The starting design was a 115-residue nanobody directed at the sporulation protein YqfC from Bacillales.

Target sequence: MRTSLSRRLRQAVANLMEIPKDAILDLPRITIIGGLQLYVENHKGIVEFTDHRLRLALNQGEMIILGKHLVVKSIFSKEILIEGEIDGIQYVH

Starting nanobody: QVQLQESGGGLVQPGGSLRLSCAASGSVSSILLMGWYRQPPGKQREWVATITRDGSTDYADSVKGRFAISRDNAKNTVYLQMNDLKPEDTAVYYCNAVMSTGISWGQGTQVTVSS

Co-folded model of the target and the binder:
Amino acid sequence: MRTSLSRRLRQAVANLMEIPKDAILDLPRITIIGGLQLYVENHKGIVEFTDHRLRLALNQGEMIILGKHLVVKSIFSKEILIEGEIDGIQYVH
Amino acid sequence: QVQLQESGGGLVQPGGSLRLSCAASGSVSSILLMGWYRQPPGKQREWVATITRDGSTDYADSVKGRFAISRDNAKNTVYLQMNDLKPEDTAVYYCNAVMSTGISWGQGTQVTVSS
Repeated sequence: MRTSLSRRLRQAVANLMEIPKDAILDLPRITIIGGLQLYVENHKGIVEFTDHRLRLALNQGEMIILGKHLVVKSIFSKEILIEGEIDGIQYVH
Repeated sequence: QVQLQESGGGLVQPGGSLRLSCAASGSVSSILLMGWYRQPPGKQREWVATITRDGSTDYADSVKGRFAISRDNAKNTVYLQMNDLKPEDTAVYYCNAVMSTGISWGQGTQVTVSS
């Protein structure tokens, strides 16, 4: 599913918006798994982190993840996997 | 329980260089990632650079090619080498450290780029 459909969708969006295809891979992406895990790709830094709030910098604006018992399970230069009860996601411009 | 202390800020002319230091103490083995941020006068704090436990680095577009983040594990210290400084780099620079359950911030060090 993700390999073929996701590739086609990204291609279609890039063509419609006239975005260079190599730039679309650099967009922030968020994946929520069962309301208990949240995975963010291509963020631009961690600004705030408590057991109930995670604030991430993005290319444009910020993302605020609200929840309970938030913990980092895995972290890389541009990727972060969070566990906890995910209550909400807000974008701030 | 990670404490961070920044140093190395100051007044420098455009085109000049500074090296900032961020010394970590306390439960330093719990640190997953460290980074540099800055708050220009009258603006919100913005991300500058990140270094992971395994040594991978990343930078904001506005500083790529001019700034370099590095780490000395023996001293538990992260550095920000800032070259070709411009007036828009004027800010209070903050270091942070991310643990699995939270984040620690330093108190900041002022960098002023002015003739």

Residues are numbered sequentially along each chain, not by an antibody scheme. Nothing here was measured: all structures and outcomes are computed predictions.

The nanobody sat against a patch of strands and loops. In CDR1, L32 and L33 met the target's I75, with L32 also reaching V72. In CDR2, T52 lay against the target's F76 and S77, and D58 formed a salt bridge with K78. CDR3 hydrogen-bonded to the backbone of the target's I46 and V72 through N96 and S100, while V98 touched I46 and I103 covered I46 and F49. Framework residues Y37, W47 and W105 lined the target's K44 to V47. Each trial edited the best design so far, called the template.

Trial 1 combined S56H in CDR2 with S100D in CDR3, and the binder was predicted to hold the target more tightly. S56 had grazed the target's S77, whereas H56 found no steady partner. D100 kept the backbone hydrogen bond to the target's V72. These contacts did not explain the gain, and neither edit could be credited alone. Both entered the template.

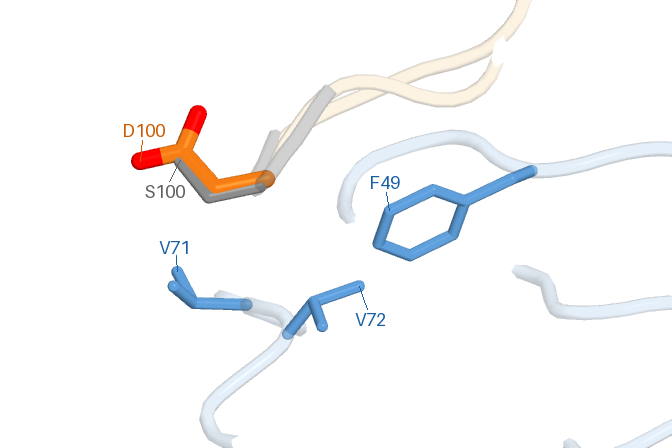
S100D beside the target's F49, V71 and V72, with the old side chain gray, the new one orange and target residues blue. Throughout, dashed lines are the polar contacts of just the one model drawn; the discussion ignores those that don't recur across predictions.

In trial 2, L32T in CDR1 likely lost to the template on binding, by a wide margin. Leucine had rested on the target's V72 and I75, and with threonine no reliable pose emerged. A shorter side chain bearing a hydroxyl probably suited this greasy pair poorly.

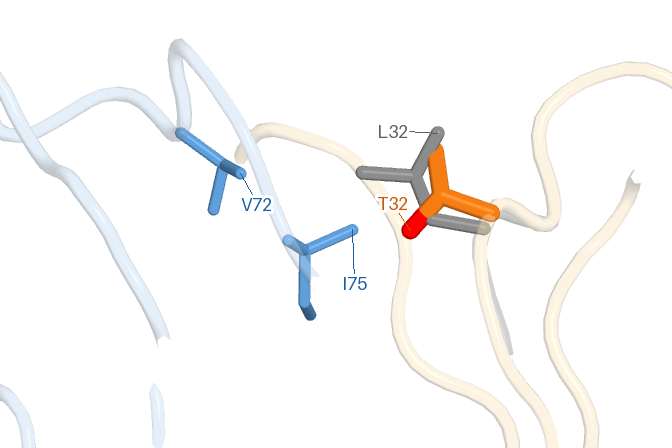
L32T with the target's V72 and I75.

Bearing T52I and D100E, the binder of trial 3 was predicted to bind less strongly. Position 52 exchanged the target's F76 for I75 and S77, while E100 kept the backbone bond to V72 and added a salt bridge to K73. Elsewhere, some packing was gained, but the binder's T50 and D58 lost packing and a hydrogen bond, respectively, with the target's S77. The new salt bridge was not enough to secure a gain, though the blame could not be assigned to either edit.

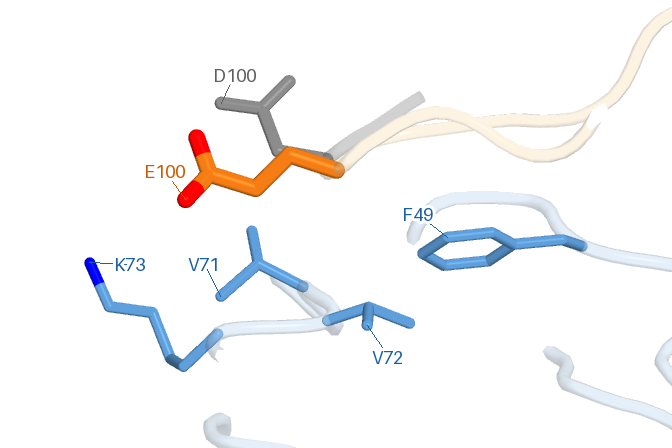
D100E with the target's F49, V71, V72 and K73.

The V98N variant of trial 4 was about level with the template in predicted binding. Valine, in CDR3, had touched the target's I46 and I75. Asparagine kept only I46 but hydrogen-bonded to its backbone. The pose shifted, taking the binder's L32 and L33 off the target's V72 and I75, while its T50 bonded to the backbone of K44. New polar contacts may have offset the lost packing. The template kept valine.

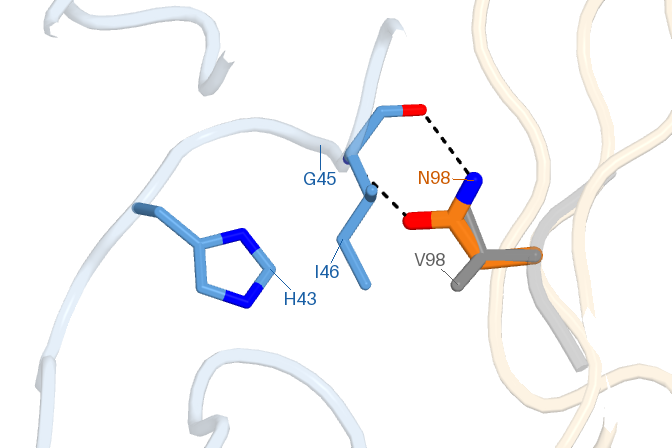
V98N with the target's H43, G45 and I46, the old binder laid onto the new pose.

With V98S in trial 5, binding was expected to decrease. Serine also kept the target's I46 and lost I75, but without asparagine's hydrogen bond. The pose again shifted, and the binder's L32 left V72 while its Y37 lost the bond to the I46 backbone. Serine apparently gave up valine's packing with too little in return.

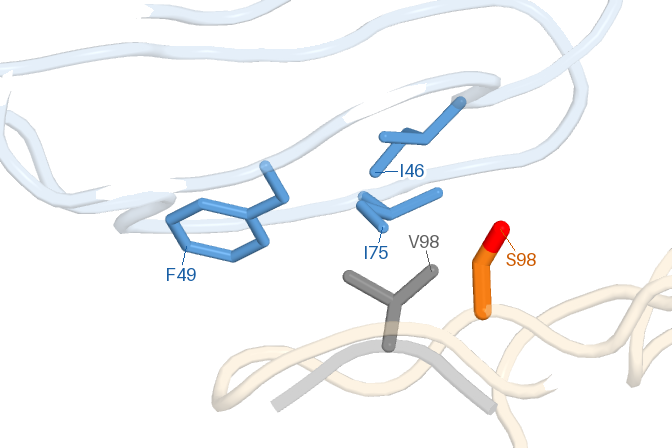
V98S with the target's I46, F49 and I75.

In trial 6, I103T in CDR3 was likely a large setback. Isoleucine had lain across the target's I46, E48 and F49, with a backbone hydrogen bond to F49. The threonine variant could not be placed with confidence, suggesting that this spot needed a larger nonpolar side chain.

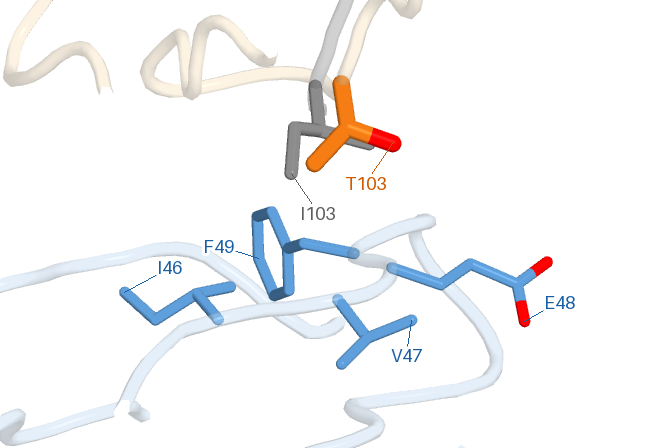
I103T with the target's I46, V47, E48 and F49.

Given D58S and I103V in trial 7, the binder was predicted to bind far more loosely, and its pose was uncertain. D58 had hydrogen-bonded to the target's S77 and paired with K78. Serine removed that charge, while valine trimmed the side chain covering the target's I46, E48 and F49. Either loss, or both, could have been responsible.

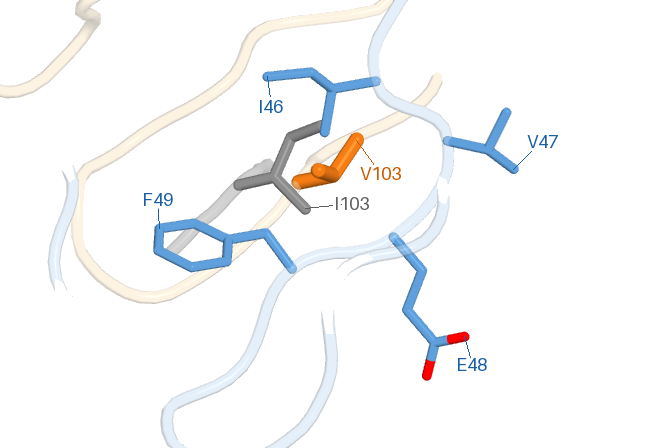
I103V with the target's I46, V47, E48 and F49.

In trial 8, D100K likely beat the template on binding. Lysine made the same backbone hydrogen bond to the target's V72 as aspartate, a bond that does not involve the side chain. The contacts therefore left the benefit of this charge reversal unexplained. K100 was carried forward.

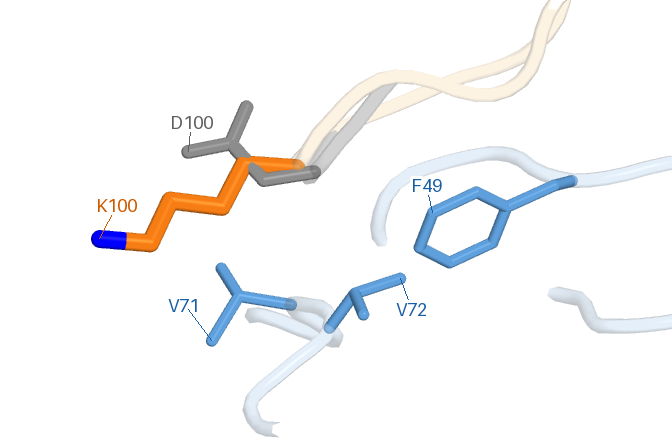
D100K with the target's F49, V71 and V72.

Bearing I103L, the binder of trial 9 was predicted to bind more strongly. In this template, isoleucine touched the target's I46, E48 and F49 but lacked the earlier backbone bond to F49. Leucine restored that bond and also reached V47. The two side chains are equal in size, but leucine branches farther from the backbone, which may have let it settle closer to the strand. L103 joined the template.

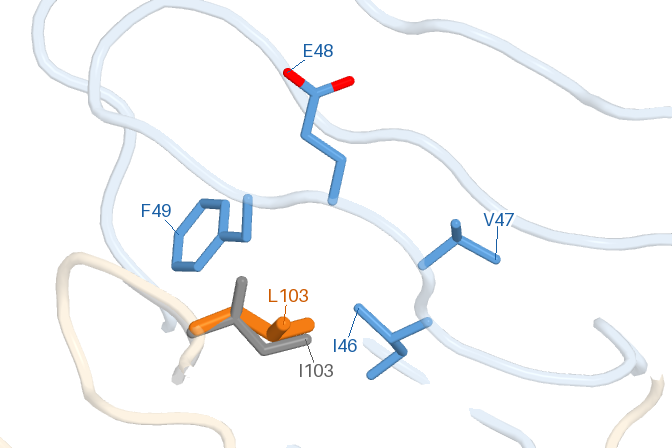
I103L with the target's I46, V47, E48 and F49.

The G102D variant of trial 10 was much like the template in modelled binding. Glycine and aspartate alike only brushed the target's F49, so the added charge seemed to have little to act on. The binder's W47 and D58 lost packing against the target's G45 and K78 at no evident cost. The edit was not kept.

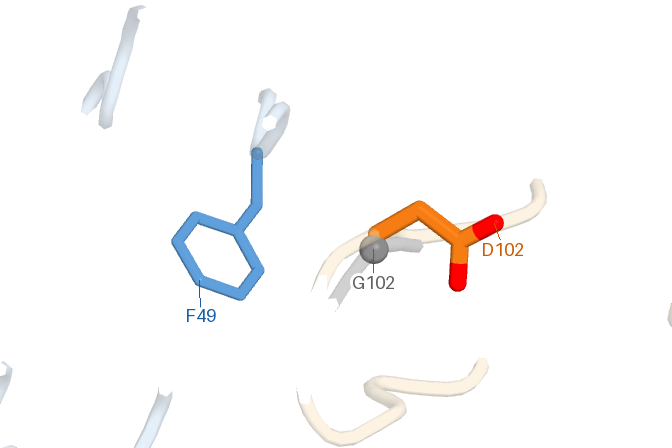
G102D with the target's F49.

With L32A in trial 11, binding was expected to fall. Where leucine had spanned the target's V72 and I75, alanine scarcely reached I75. The binder's L33 picked up the target's F76, but this apparently did not replace the missing nonpolar surface.

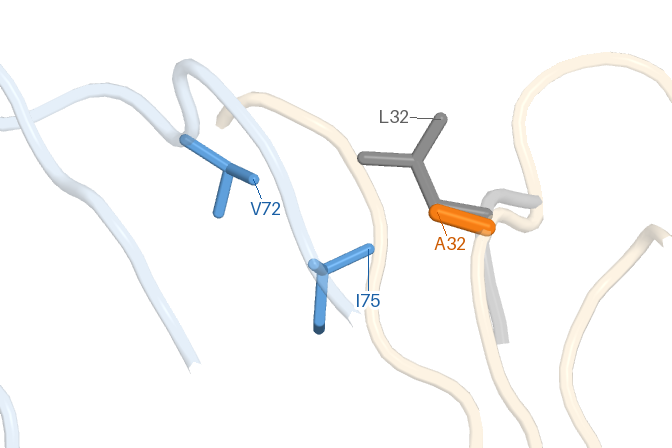
L32A with the target's V72 and I75.

In trial 12, L103F was likely a major step backward. Phenylalanine touched the same target residues as leucine, I46 through F49, but the backbone bond to F49 disappeared. The bulky ring may have held the CDR3 backbone away from the strand, so being nonpolar was not sufficient.

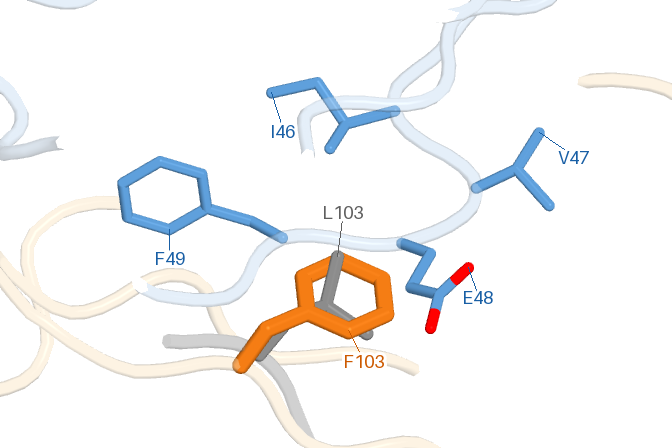
L103F with the target's I46, V47, E48 and F49.

With G102R in trial 13, the binder was predicted to bind about as before. Arginine, like glycine, made only glancing contact with the target's F49. The binder's L33 gained the target's F76, while its L103 lost E48. Since neither charge had mattered at position 102, a side chain there probably pointed toward solvent. The template was unchanged.

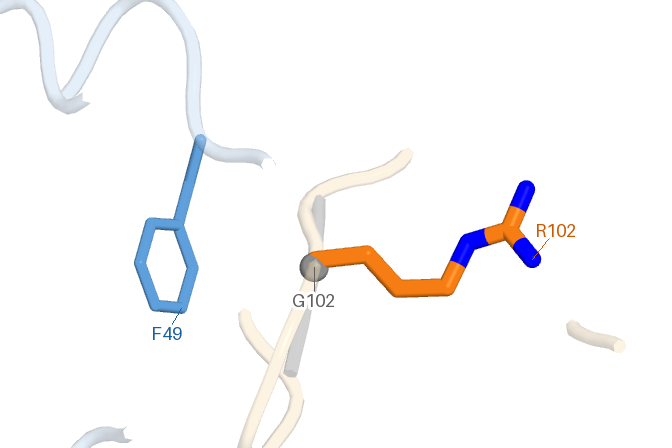
G102R with the target's F49.

In trial 14, L103T likely fell far behind the template on binding. Threonine kept the target's E48 and F49 and the backbone bond, even adding a hydrogen bond to the F49 backbone, but lost I46 and V47. The binder's N96 also lost its bond to I46, and its T101 left V71. The extra polar contact seemed a poor exchange for nonpolar coverage.

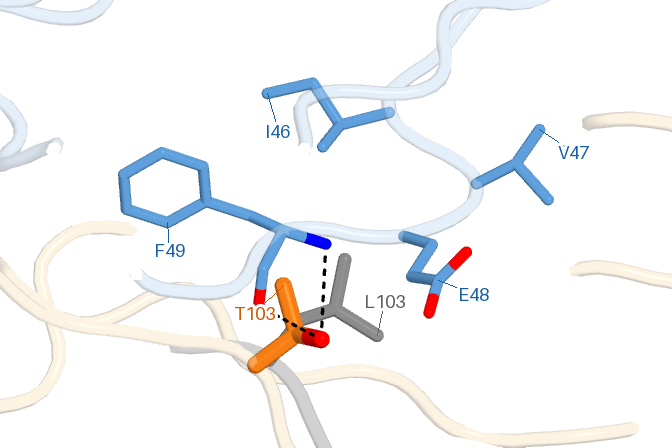
L103T with the target's I46, V47, E48 and F49.

Bearing L103A, the binder of trial 15 was predicted to bind much less strongly. Alanine preserved the backbone bond to the target's F49 but none of leucine's packing, and the binder's T101 again left the target's V71. Together with the phenylalanine result, this suggested that the bond and the side-chain fit both mattered.

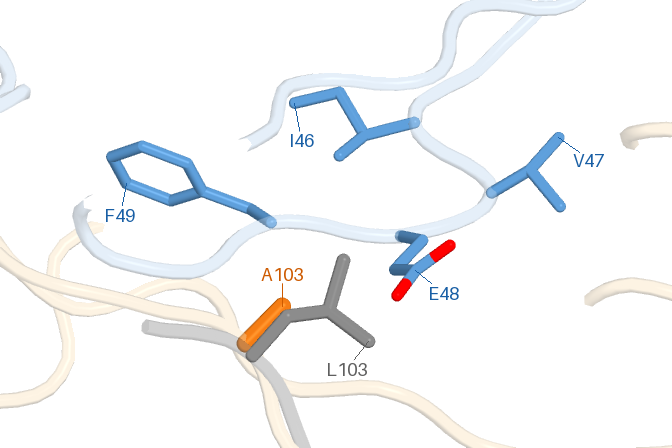
L103A with the target's I46, V47, E48 and F49.

The L103G variant of trial 16 was a far weaker predicted binder than the template, with no dependable pose. Glycine removed the side chain that had covered the target's I46 to F49, and its flexibility may also have loosened CDR3.

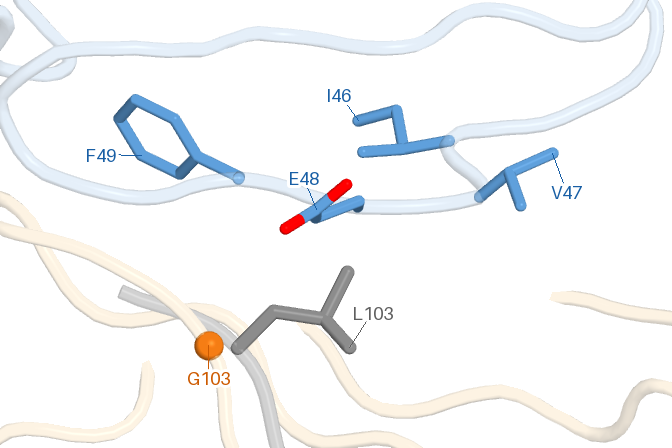
L103G with the target's I46, V47, E48 and F49.

With L33G and L103G together in trial 17, binding was expected to drop sharply. The pair removed L33's contact with the target's I75 along with L103's side chain, and no convincing complex emerged. Because L103G alone had done similar damage, the trial revealed little about L33.

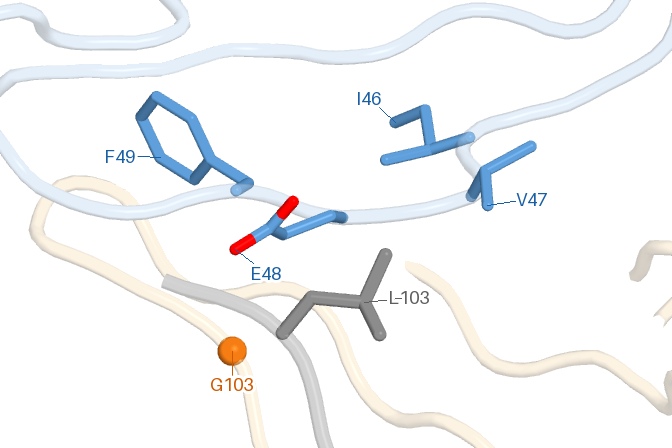
L103G, made here alongside L33G, with the target's I46, V47, E48 and F49.

In trial 18, L32V was likely a setback. Valine held on to the target's I75 but missed V72. It has threonine's shape without the hydroxyl, which may explain why it kept a pose, while its shortfall, like alanine's, pointed to the value of leucine's reach.

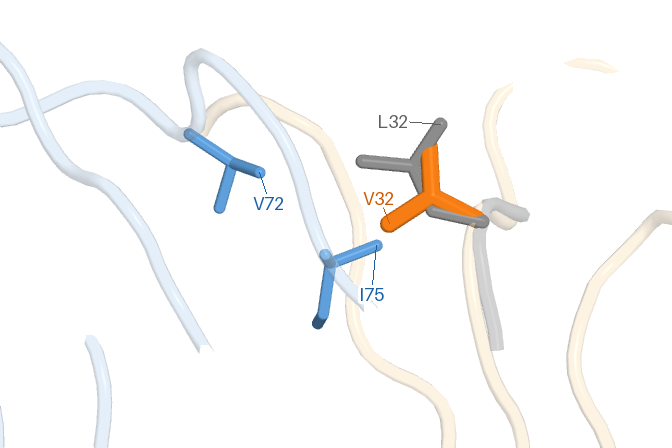
L32V with the target's V72 and I75.

With G102P in trial 19, the binder was predicted to bind far more loosely, and it could not be reliably positioned. Glycine had hardly touched the target's F49, so lost contact was an unlikely cause. Unlike aspartate or arginine, proline restricts the backbone and lacks an amide hydrogen, and it may have distorted the loop beside L103.

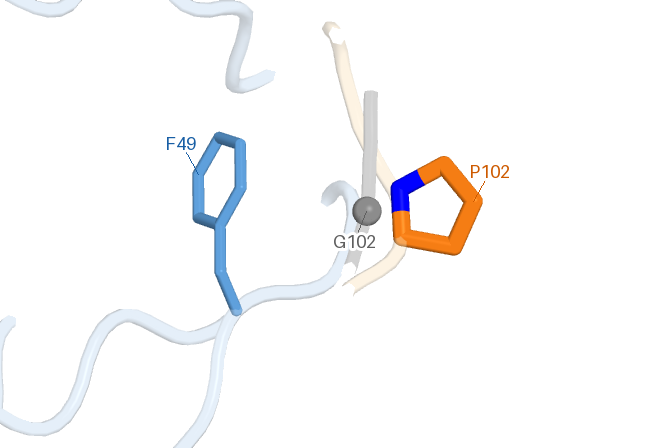
G102P with the target's F49.

The best design overall came from trial 9 and differed from the start by S56H, S100K and I103L. Its predicted binding was far better than the starting design's, and its interface was modelled with confidence.

Final nanobody: QVQLQESGGGLVQPGGSLRLSCAASGSVSSILLMGWYRQPPGKQREWVATITRDGHTDYADSVKGRFAISRDNAKNTVYLQMNDLKPEDTAVYYCNAVMKTGLSWGQGTQVTVSS

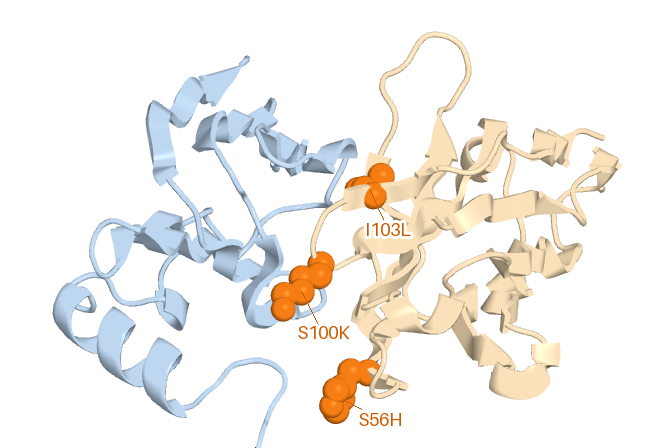
The whole final complex, with the target pale blue, the binder pale orange and the side chains that differ from the start as orange spheres.

For this target, the predictions favor well-fitted aliphatic side chains supported by backbone hydrogen bonds. Binder position 103 did best as leucine, covering the target's I46 to F49 while bonding to the F49 backbone. Position 32 favored leucine, long enough to span the target's V72 and I75. At 98, valine bridged the target's I46 and I75, with asparagine a level alternative. Position 100 bonded to the target's V72 through its backbone and did better as lysine than as aspartate.

The binder's L33, T52 and D58 also engaged the target's I75, F76 and K78, respectively, though none was tested alone. Its Y37, W47, N96 and W105, which held the target's K44 to V47, were never varied. Position 102 accepted either charge. The predictions argue against proline at 102, serine at 98, shorter side chains at 32, and small, polar or bulky aromatic residues at 103.